A lone cysteine, in a loop just ahead of a helix, marked the site this nanobody addressed on an Spx/MgsR family transcriptional regulator from Gammaproteobacteria. Every structure and binding effect described here was computed, not measured at the bench.

Target: MIKLYGIKNCDTVRKARKWLEQKGIEHTFTDYRDEPLSKSELNGWYDAVGDKLLNKRSTTWKQLSDAERSADSKDAIVGLLAQHPTLIKRPVLVKADTVHVGFSDKDYQQFF

Starting nanobody: EVQLVESGGGLVQAGGSLRLSCVASGIDIESDRLAWYRQPPGNERDWVATIEGDKIYYADSVKGRFTVSRDNAKNTLYLQMNSLEPEDTATYYCWDDFSEIWGQGTLVTVSS

Modelled complex:
Amino acid sequence: MIKLYGIKNCDTVRKARKWLEQKGIEHTFTDYRDEPLSKSELNGWYDAVGDKLLNKRSTTWKQLSDAERSADSKDAIVGLLAQHPTLIKRPVLVKADTVHVGFSDKDYQQFF
Amino acid sequence: EVQLVESGGGLVQAGGSLRLSCVASGIDIESDRLAWYRQPPGNERDWVATIEGDKIYYADSVKGRFTVSRDNAKNTLYLQMNSLEPEDTATYYCWDDFSEIWGQGTLVTVSS
Repeated sequence: MIKLYGIKNCDTVRKARKWLEQKGIEHTFTDYRDEPLSKSELNGWYDAVGDKLLNKRSTTWKQLSDAERSADSKDAIVGLLAQHPTLIKRPVLVKADTVHVGFSDKDYQQFF
Repeated sequence: EVQLVESGGGLVQAGGSLRLSCVASGIDIESDRLAWYRQPPGNERDWVATIEGDKIYYADSVKGRFTVSRDNAKNTLYLQMNSLEPEDTATYYCWDDFSEIWGQGTLVTVSS
């Protein structure tokens, strides 16, 4: 089962969903504003992709204190992601044991 | 399709005021997370302010001088800038945190 996560009206998320639909690839989509991610899921994703999971483009990132932005431990980063969903880089593609963040046609062609 | 169009920039003397507008389409600004950023010449984009629902956040450098508001009927976000200083000179951008779409920017020049 292919699982895609993100924020529904994000332009990049819409591109990823359209790509999967056009290829006839069955998948589920979760908007993590509506269905919050567990720390267990976030820990697993962080283990797979590391700091790439952190969305520094978010206004939330800009609003954080200097101490919060300086956090570099897994626990601190995962805590921020759980508290602030816009800090999670999107979309997140989960295919079997593989986790991928972001979308490009080239990357997705390599996974399918 | 999300589109953000800024206007209202121009040349103003120090101590003066300007009001910027950001007309949005493809989203409902009342239920979105929107922000103003600015890019001083030769520098990176800096966060200025965020509005989400009834909550408004400001960067320390603009608190007390800048005010964010919106007109839901016109789907328009405003930035009222008072007591302008030369260091406020920048291209001002509207950003939608959910869709991750920028506007084209509007230039504000503050002369001494």

Residues are numbered sequentially along each chain, not by an antibody scheme. In the starting model, the nanobody's CDR3 lay near that cysteine, target Cys10, and touched Ile7, Asp11 and Arg90. CDR1, CDR2 and the framework met the target helix bearing Thr59, Lys62 and Gln63. Each variant was built on the incumbent, the best design so far.

## Variant 1: CDR2 and CDR3

Carrying p.Tyr57Trp and p.Ile101Thr, the binder was essentially unchanged in predicted binding. Trp57 in CDR2 rested on target Gln63 as tyrosine had, so either ring seemed to serve. In CDR3, the smaller Thr101 gave up isoleucine's contact with target Asp11, while binder Phe98 gained a backbone hydrogen bond there. The starting design remained the incumbent.

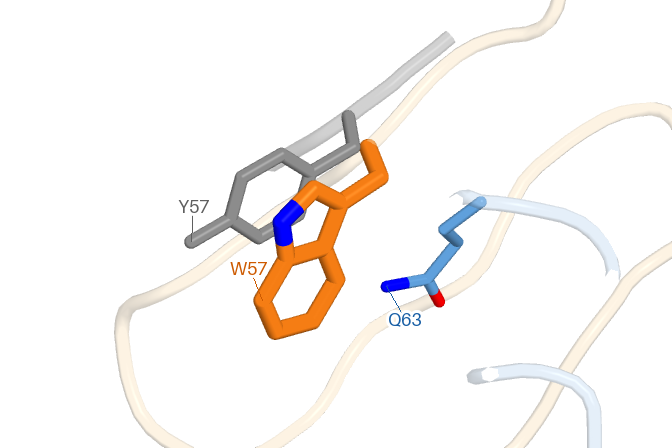
Mutation p.Tyr57Trp beside target Gln63, with the old side chain gray, the new one orange and target residues blue. Throughout, dashed lines are the polar contacts of just the one model drawn; the discussion ignores those that don't recur across predictions.

## Variant 2: position 97

The computed effect of p.Asp97Gln on binding was strongly detrimental. Asp97 in CDR3 had hydrogen-bonded to target Ser58 and Thr59, including the latter's backbone. An exposed backbone at the start of a helix often welcomes a carboxylate, which a neutral amide may have replaced poorly. The variant could not be placed reliably on the target.

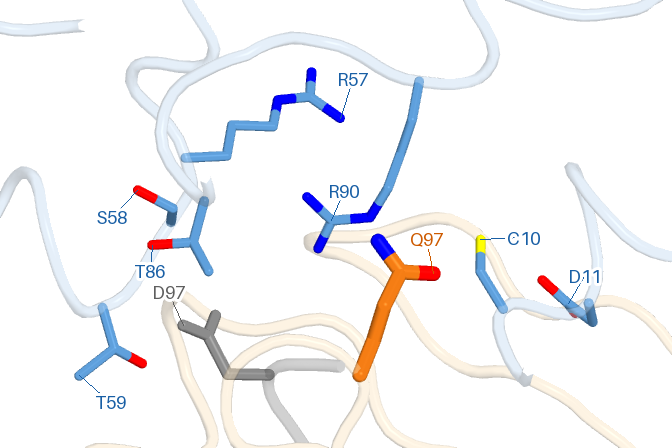
Mutation p.Asp97Gln near target Ser58, Thr59 and Arg90.

## Variant 3: positions 35 and 100

With p.Ala35Met and p.Glu100Gln, the binder was predicted to grip the target far worse. Ala35 in CDR1 had sat against target Thr59, and Glu100 in CDR3 had formed a salt bridge with target Arg90. Added bulk, lost charge or both could have been responsible, but no dependable model of the complex emerged.

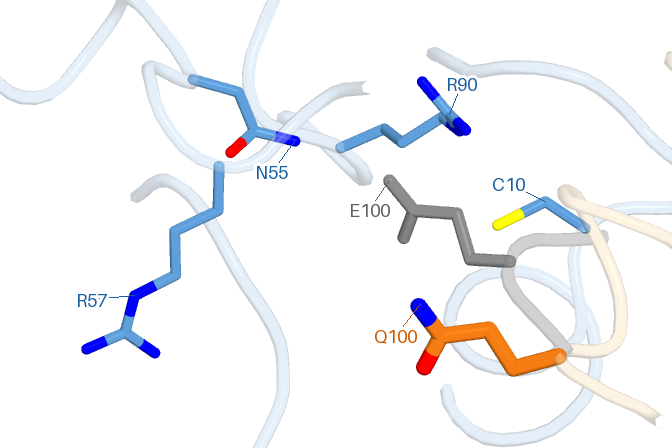
Mutation p.Glu100Gln near target Asn55 and Arg90.

## Variant 4: positions 97 and 99

The prediction for p.Asp97Thr with p.Ser99Gly was very unfavorable. Threonine removed the carboxylate facing target Ser58 and Thr59. Binder Ser99 had bonded to target Asp11 backbone to backbone, which glycine could also do, though it might loosen CDR3. The binding mode became uncertain, and the two effects could not be separated.

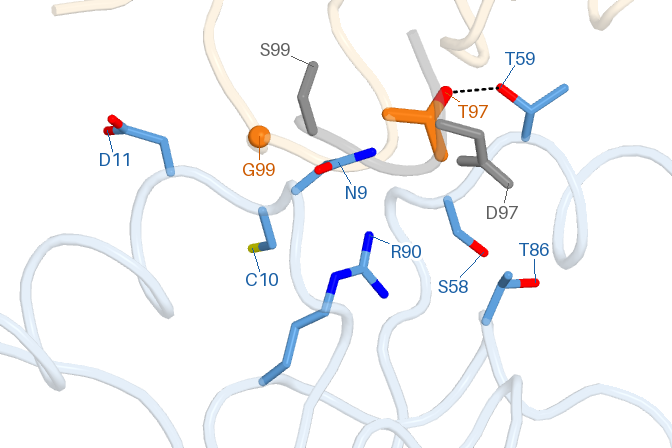
Mutations p.Asp97Thr and p.Ser99Gly near target Asp11, Ser58 and Thr59.

## Variant 5: position 100

Introducing p.Glu100Leu gave looser predicted binding. Leucine could supply neither glutamate's salt bridge to target Arg90 nor its hydrogen bond to target Asn55. A greasy side chain probably suited this polar patch poorly, although the modelled placement was too doubtful to confirm it.

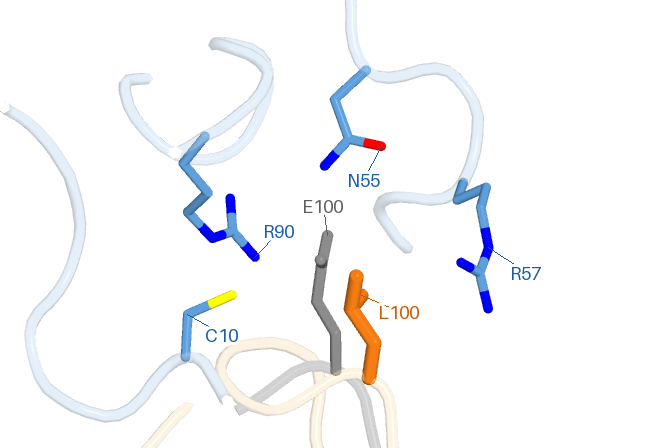
Mutation p.Glu100Leu near target Asn55 and Arg90.

## Variant 6: positions 95 and 100

The p.Trp95Phe, p.Glu100Asp variant was predicted to preserve affinity. In CDR3, Trp95 had leaned on target Arg57, whereas the smaller Phe95 only grazed Thr59. Asp100 lost the bond to target Asn55 but touched Cys10 and kept the Arg90 salt bridge, suggesting that charge mattered more than length. The incumbent stayed.

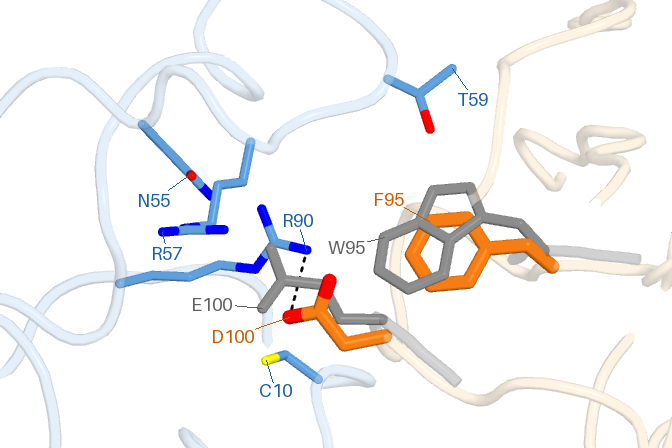
Mutations p.Trp95Phe and p.Glu100Asp near target Cys10, Arg57, Thr59 and Arg90.

## Variant 7: positions 97 and 98

Carrying p.Asp97Asn and p.Phe98Thr, the binder was severely impaired in predicted binding. Asparagine kept aspartate's shape without its charge, while threonine removed the ring that had nestled against target Ile7, Arg33 and Thr86. Either loss might explain why the complex had no trustworthy arrangement.

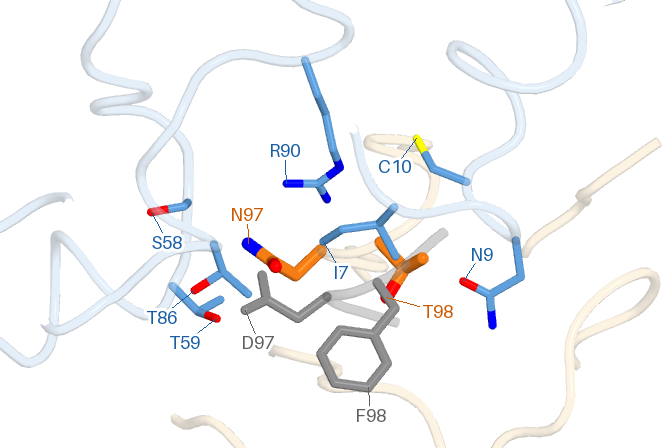
Mutations p.Asp97Asn and p.Phe98Thr near target Ile7, Ser58, Thr59 and Thr86.

## Variant 8: position 100

The modelled effect of p.Glu100Gln alone was detrimental. Gln100 kept the hydrogen bond to target Asn55 but lost the Arg90 salt bridge, again pointing to charge. The setback was milder than in variant 3, implying that Met35 had added to the damage there.

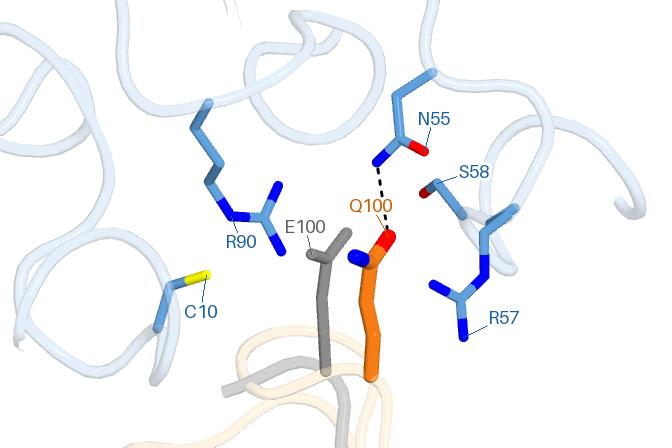
Mutation p.Glu100Gln near target Asn55 and Arg90.

## Variant 9: position 27

With p.Ile27Val, the binder was predicted to grip the target better. Both side chains in CDR1 merely brushed target Asn9, so local contacts did not explain the gain. Elsewhere, binder Tyr37 and Trp95 gained hydrogen bonds to target Thr59 while binder Arg33 lost its own, but the same exchange had accompanied variant 8. This became the incumbent.

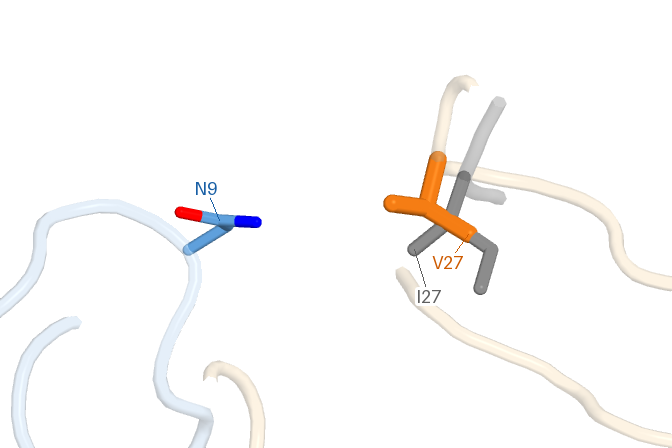
Mutation p.Ile27Val beside target Asn9.

## Variant 10: positions 33 and 52

The computed effect of p.Arg33Leu with p.Glu52Tyr was neutral. Binder Arg33 in CDR1 had hydrogen-bonded to target Thr60 and Gln63, whereas leucine settled against Thr59 and Thr86. In CDR2, Tyr52 also reached target Thr86, where glutamate had lacked a lasting partner. New packing seemed to offset lost polar bonds, and neither mutation was kept.

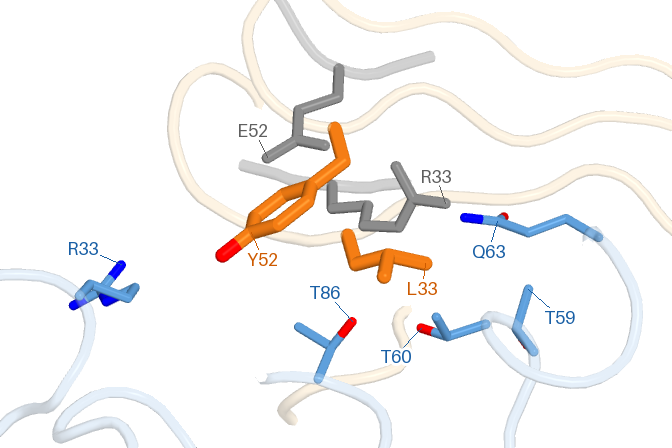
Mutations p.Arg33Leu and p.Glu52Tyr near target Thr59, Thr60, Gln63 and Thr86.

## Variant 11: positions 52 and 97

Introducing p.Glu52Tyr with p.Asp97Glu gave much looser predicted binding. Glutamate kept the charge facing target Ser58 and Thr59 but lengthened the side chain, while Tyr52 added bulk to CDR2. The pair may have fitted badly in these surroundings, though the model was too uncertain to show how.

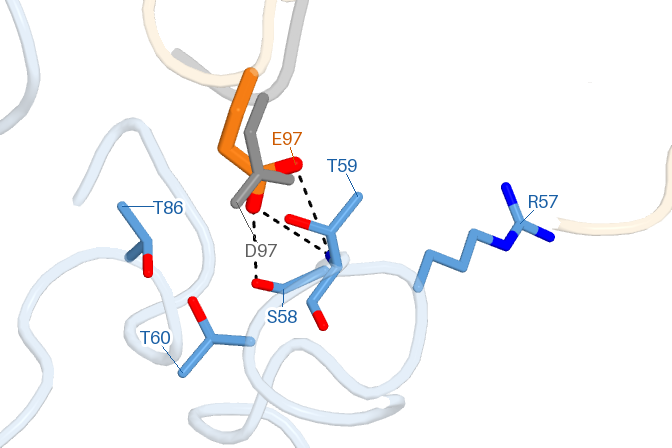
Mutation p.Asp97Glu near target Ser58, Thr59 and Thr60.

## Variant 12: positions 33 and 99

The p.Arg33Leu, p.Ser99Lys variant was predicted to enhance affinity. Leu33 again traded hydrogen bonds for packing against target Thr59 and Thr86. Lys99 bonded to the backbone of target Asn9, replacing serine's link to Asp11, despite lying near the like-charged target Arg14.

CDR1 also engaged further, with Ser31 and Asp32 bonding to target Asn9 and Ser31 to target Arg33. Neither mutation was tested alone, so they shared the credit, and both joined Val27 in the new incumbent.

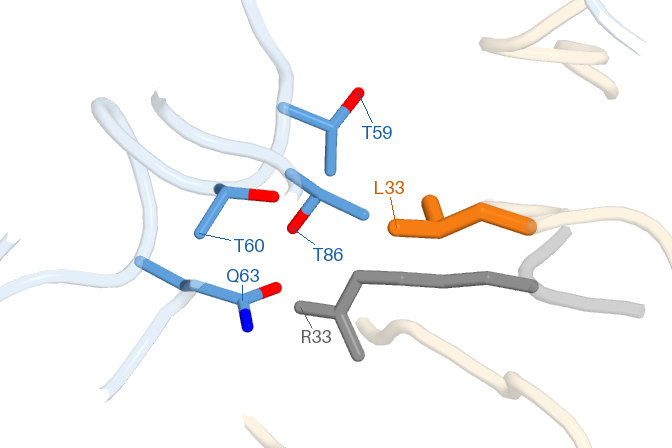
Mutation p.Arg33Leu near target Thr59, Thr60, Gln63 and Thr86.

## Variant 13: positions 57 and 100

Carrying p.Tyr57Asn and p.Glu100Asp, the binder was impaired in predicted binding. Asn57 still touched target Gln63, but offered less surface than a ring. Binder Glu100 no longer had a persistent partner in this incumbent, and Asp100 found none. That made the lost ring the likelier cause, though it was not isolated.

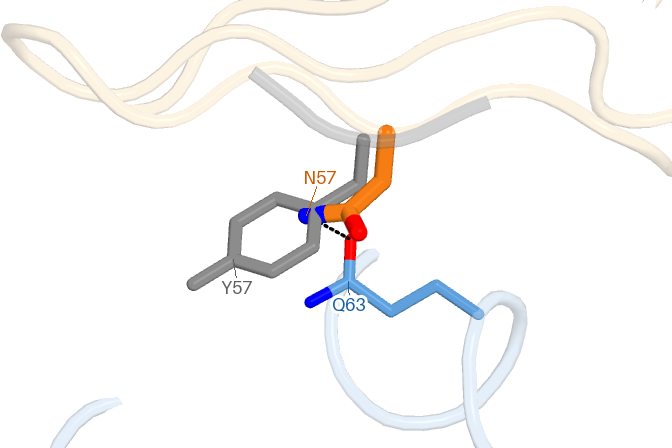
Mutation p.Tyr57Asn beside target Gln63.

## Variant 14: position 52

The predicted effect of p.Glu52Tyr alone was neutral. Binder Glu52 now formed a salt bridge with target Arg33, which tyrosine exchanged for contact with target Thr86. The trade looked about even, and the incumbent stayed.

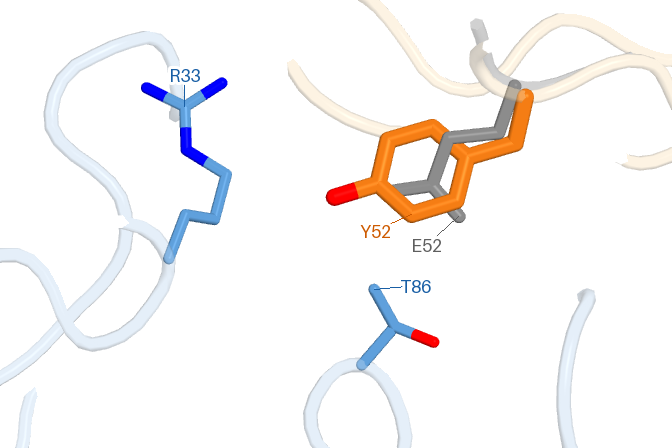
Mutation p.Glu52Tyr near target Arg33 and Thr86.

## Variant 15: position 98

With p.Phe98Trp, the binder was predicted to grip the target far worse. Phe98 had fitted among target Ile7, Asn9, Cys10, Arg33 and Thr86, with a backbone bond to Asp11. Tryptophan retained only Ile7, and several CDR1 contacts disappeared too. The larger ring probably did not fit the pocket.

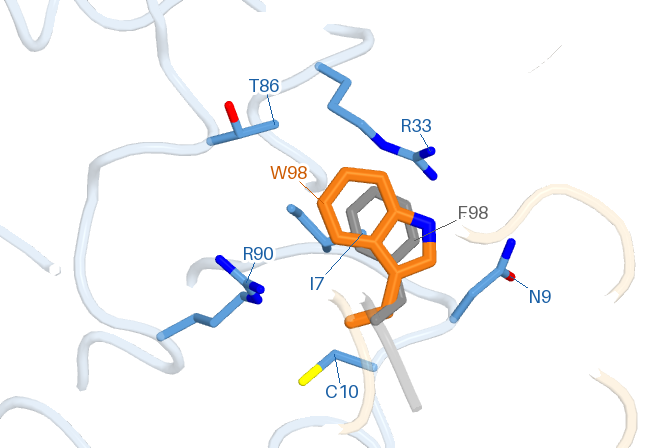
Mutation p.Phe98Trp near target Ile7, Asn9, Cys10, Arg33 and Thr86.

## Variant 16: position 97

The prediction for p.Asp97Glu alone was favorable. Glu97 gave up the salt bridge that aspartate had by then formed with target Arg90, but kept the hydrogen bonds to Thr59 and added packing against Ser58 and Thr59. Binder Asp28 and Glu100 gained bonds to target Asn9 and Thr12, respectively.

The mutation was kept. In variant 11 it had come with Tyr52 and without Leu33 or Lys99, so the value of the longer acid apparently depended on its neighbors.

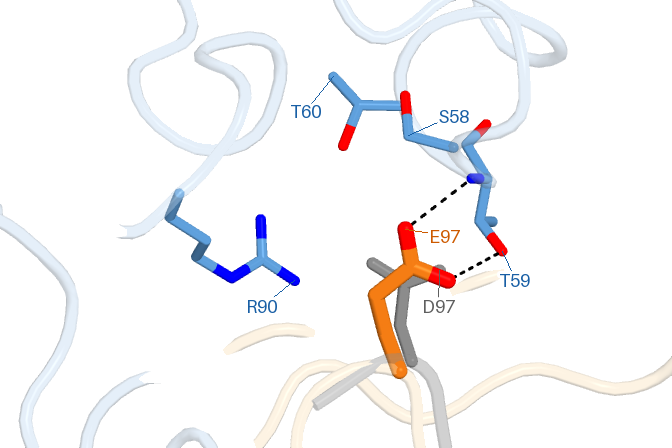
Mutation p.Asp97Glu near target Ser58, Thr59, Thr60 and Arg90.

## What the target wanted

Variant 16 was the best overall, combining p.Ile27Val, p.Arg33Leu, p.Asp97Glu and p.Ser99Lys. It was predicted to bind far better than the start, with a confidently modelled interface.

Final nanobody: EVQLVESGGGLVQAGGSLRLSCVASGVDIESDLLAWYRQPPGNERDWVATIEGDKIYYADSVKGRFTVSRDNAKNTLYLQMNSLEPEDTATYYCWDEFKEIWGQGTLVTVSS

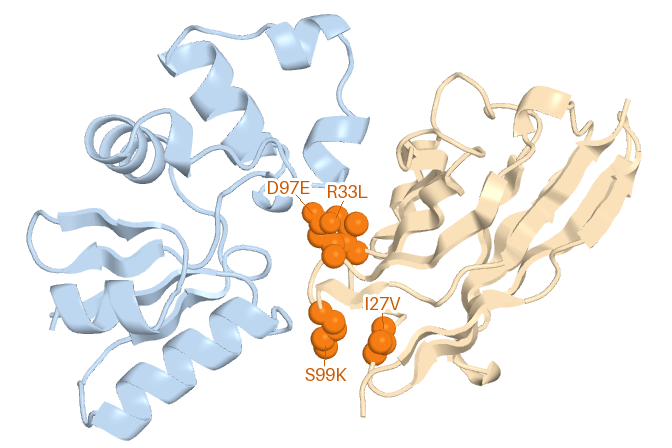
The final complex, with the target pale blue, the binder pale orange and side chains differing from the start as orange spheres.

The predictions favored an interface centered on binder positions 97 and 98: an acid bonding to target Thr59, and a phenylalanine in the pocket beside Ile7 and Cys10. Around them, they favored Leu33 against target Thr59 and Thr86, paired with Lys99 reaching Asn9, which polar CDR1 residues also engaged. Framework Tyr37 and Trp47 covered the target helix, and an aromatic ring at binder position 57 suited target Gln63. Val27 helped for unclear reasons, while position 52 accepted glutamate or tyrosine in the later background.

The predictions argued against a neutral residue at 97, tryptophan at 98, losing the acid at 100 while it paired with target Arg90, and probably bulk at 35. They also cautioned that the choice between aspartate and glutamate at 97 could depend on the rest of the binder.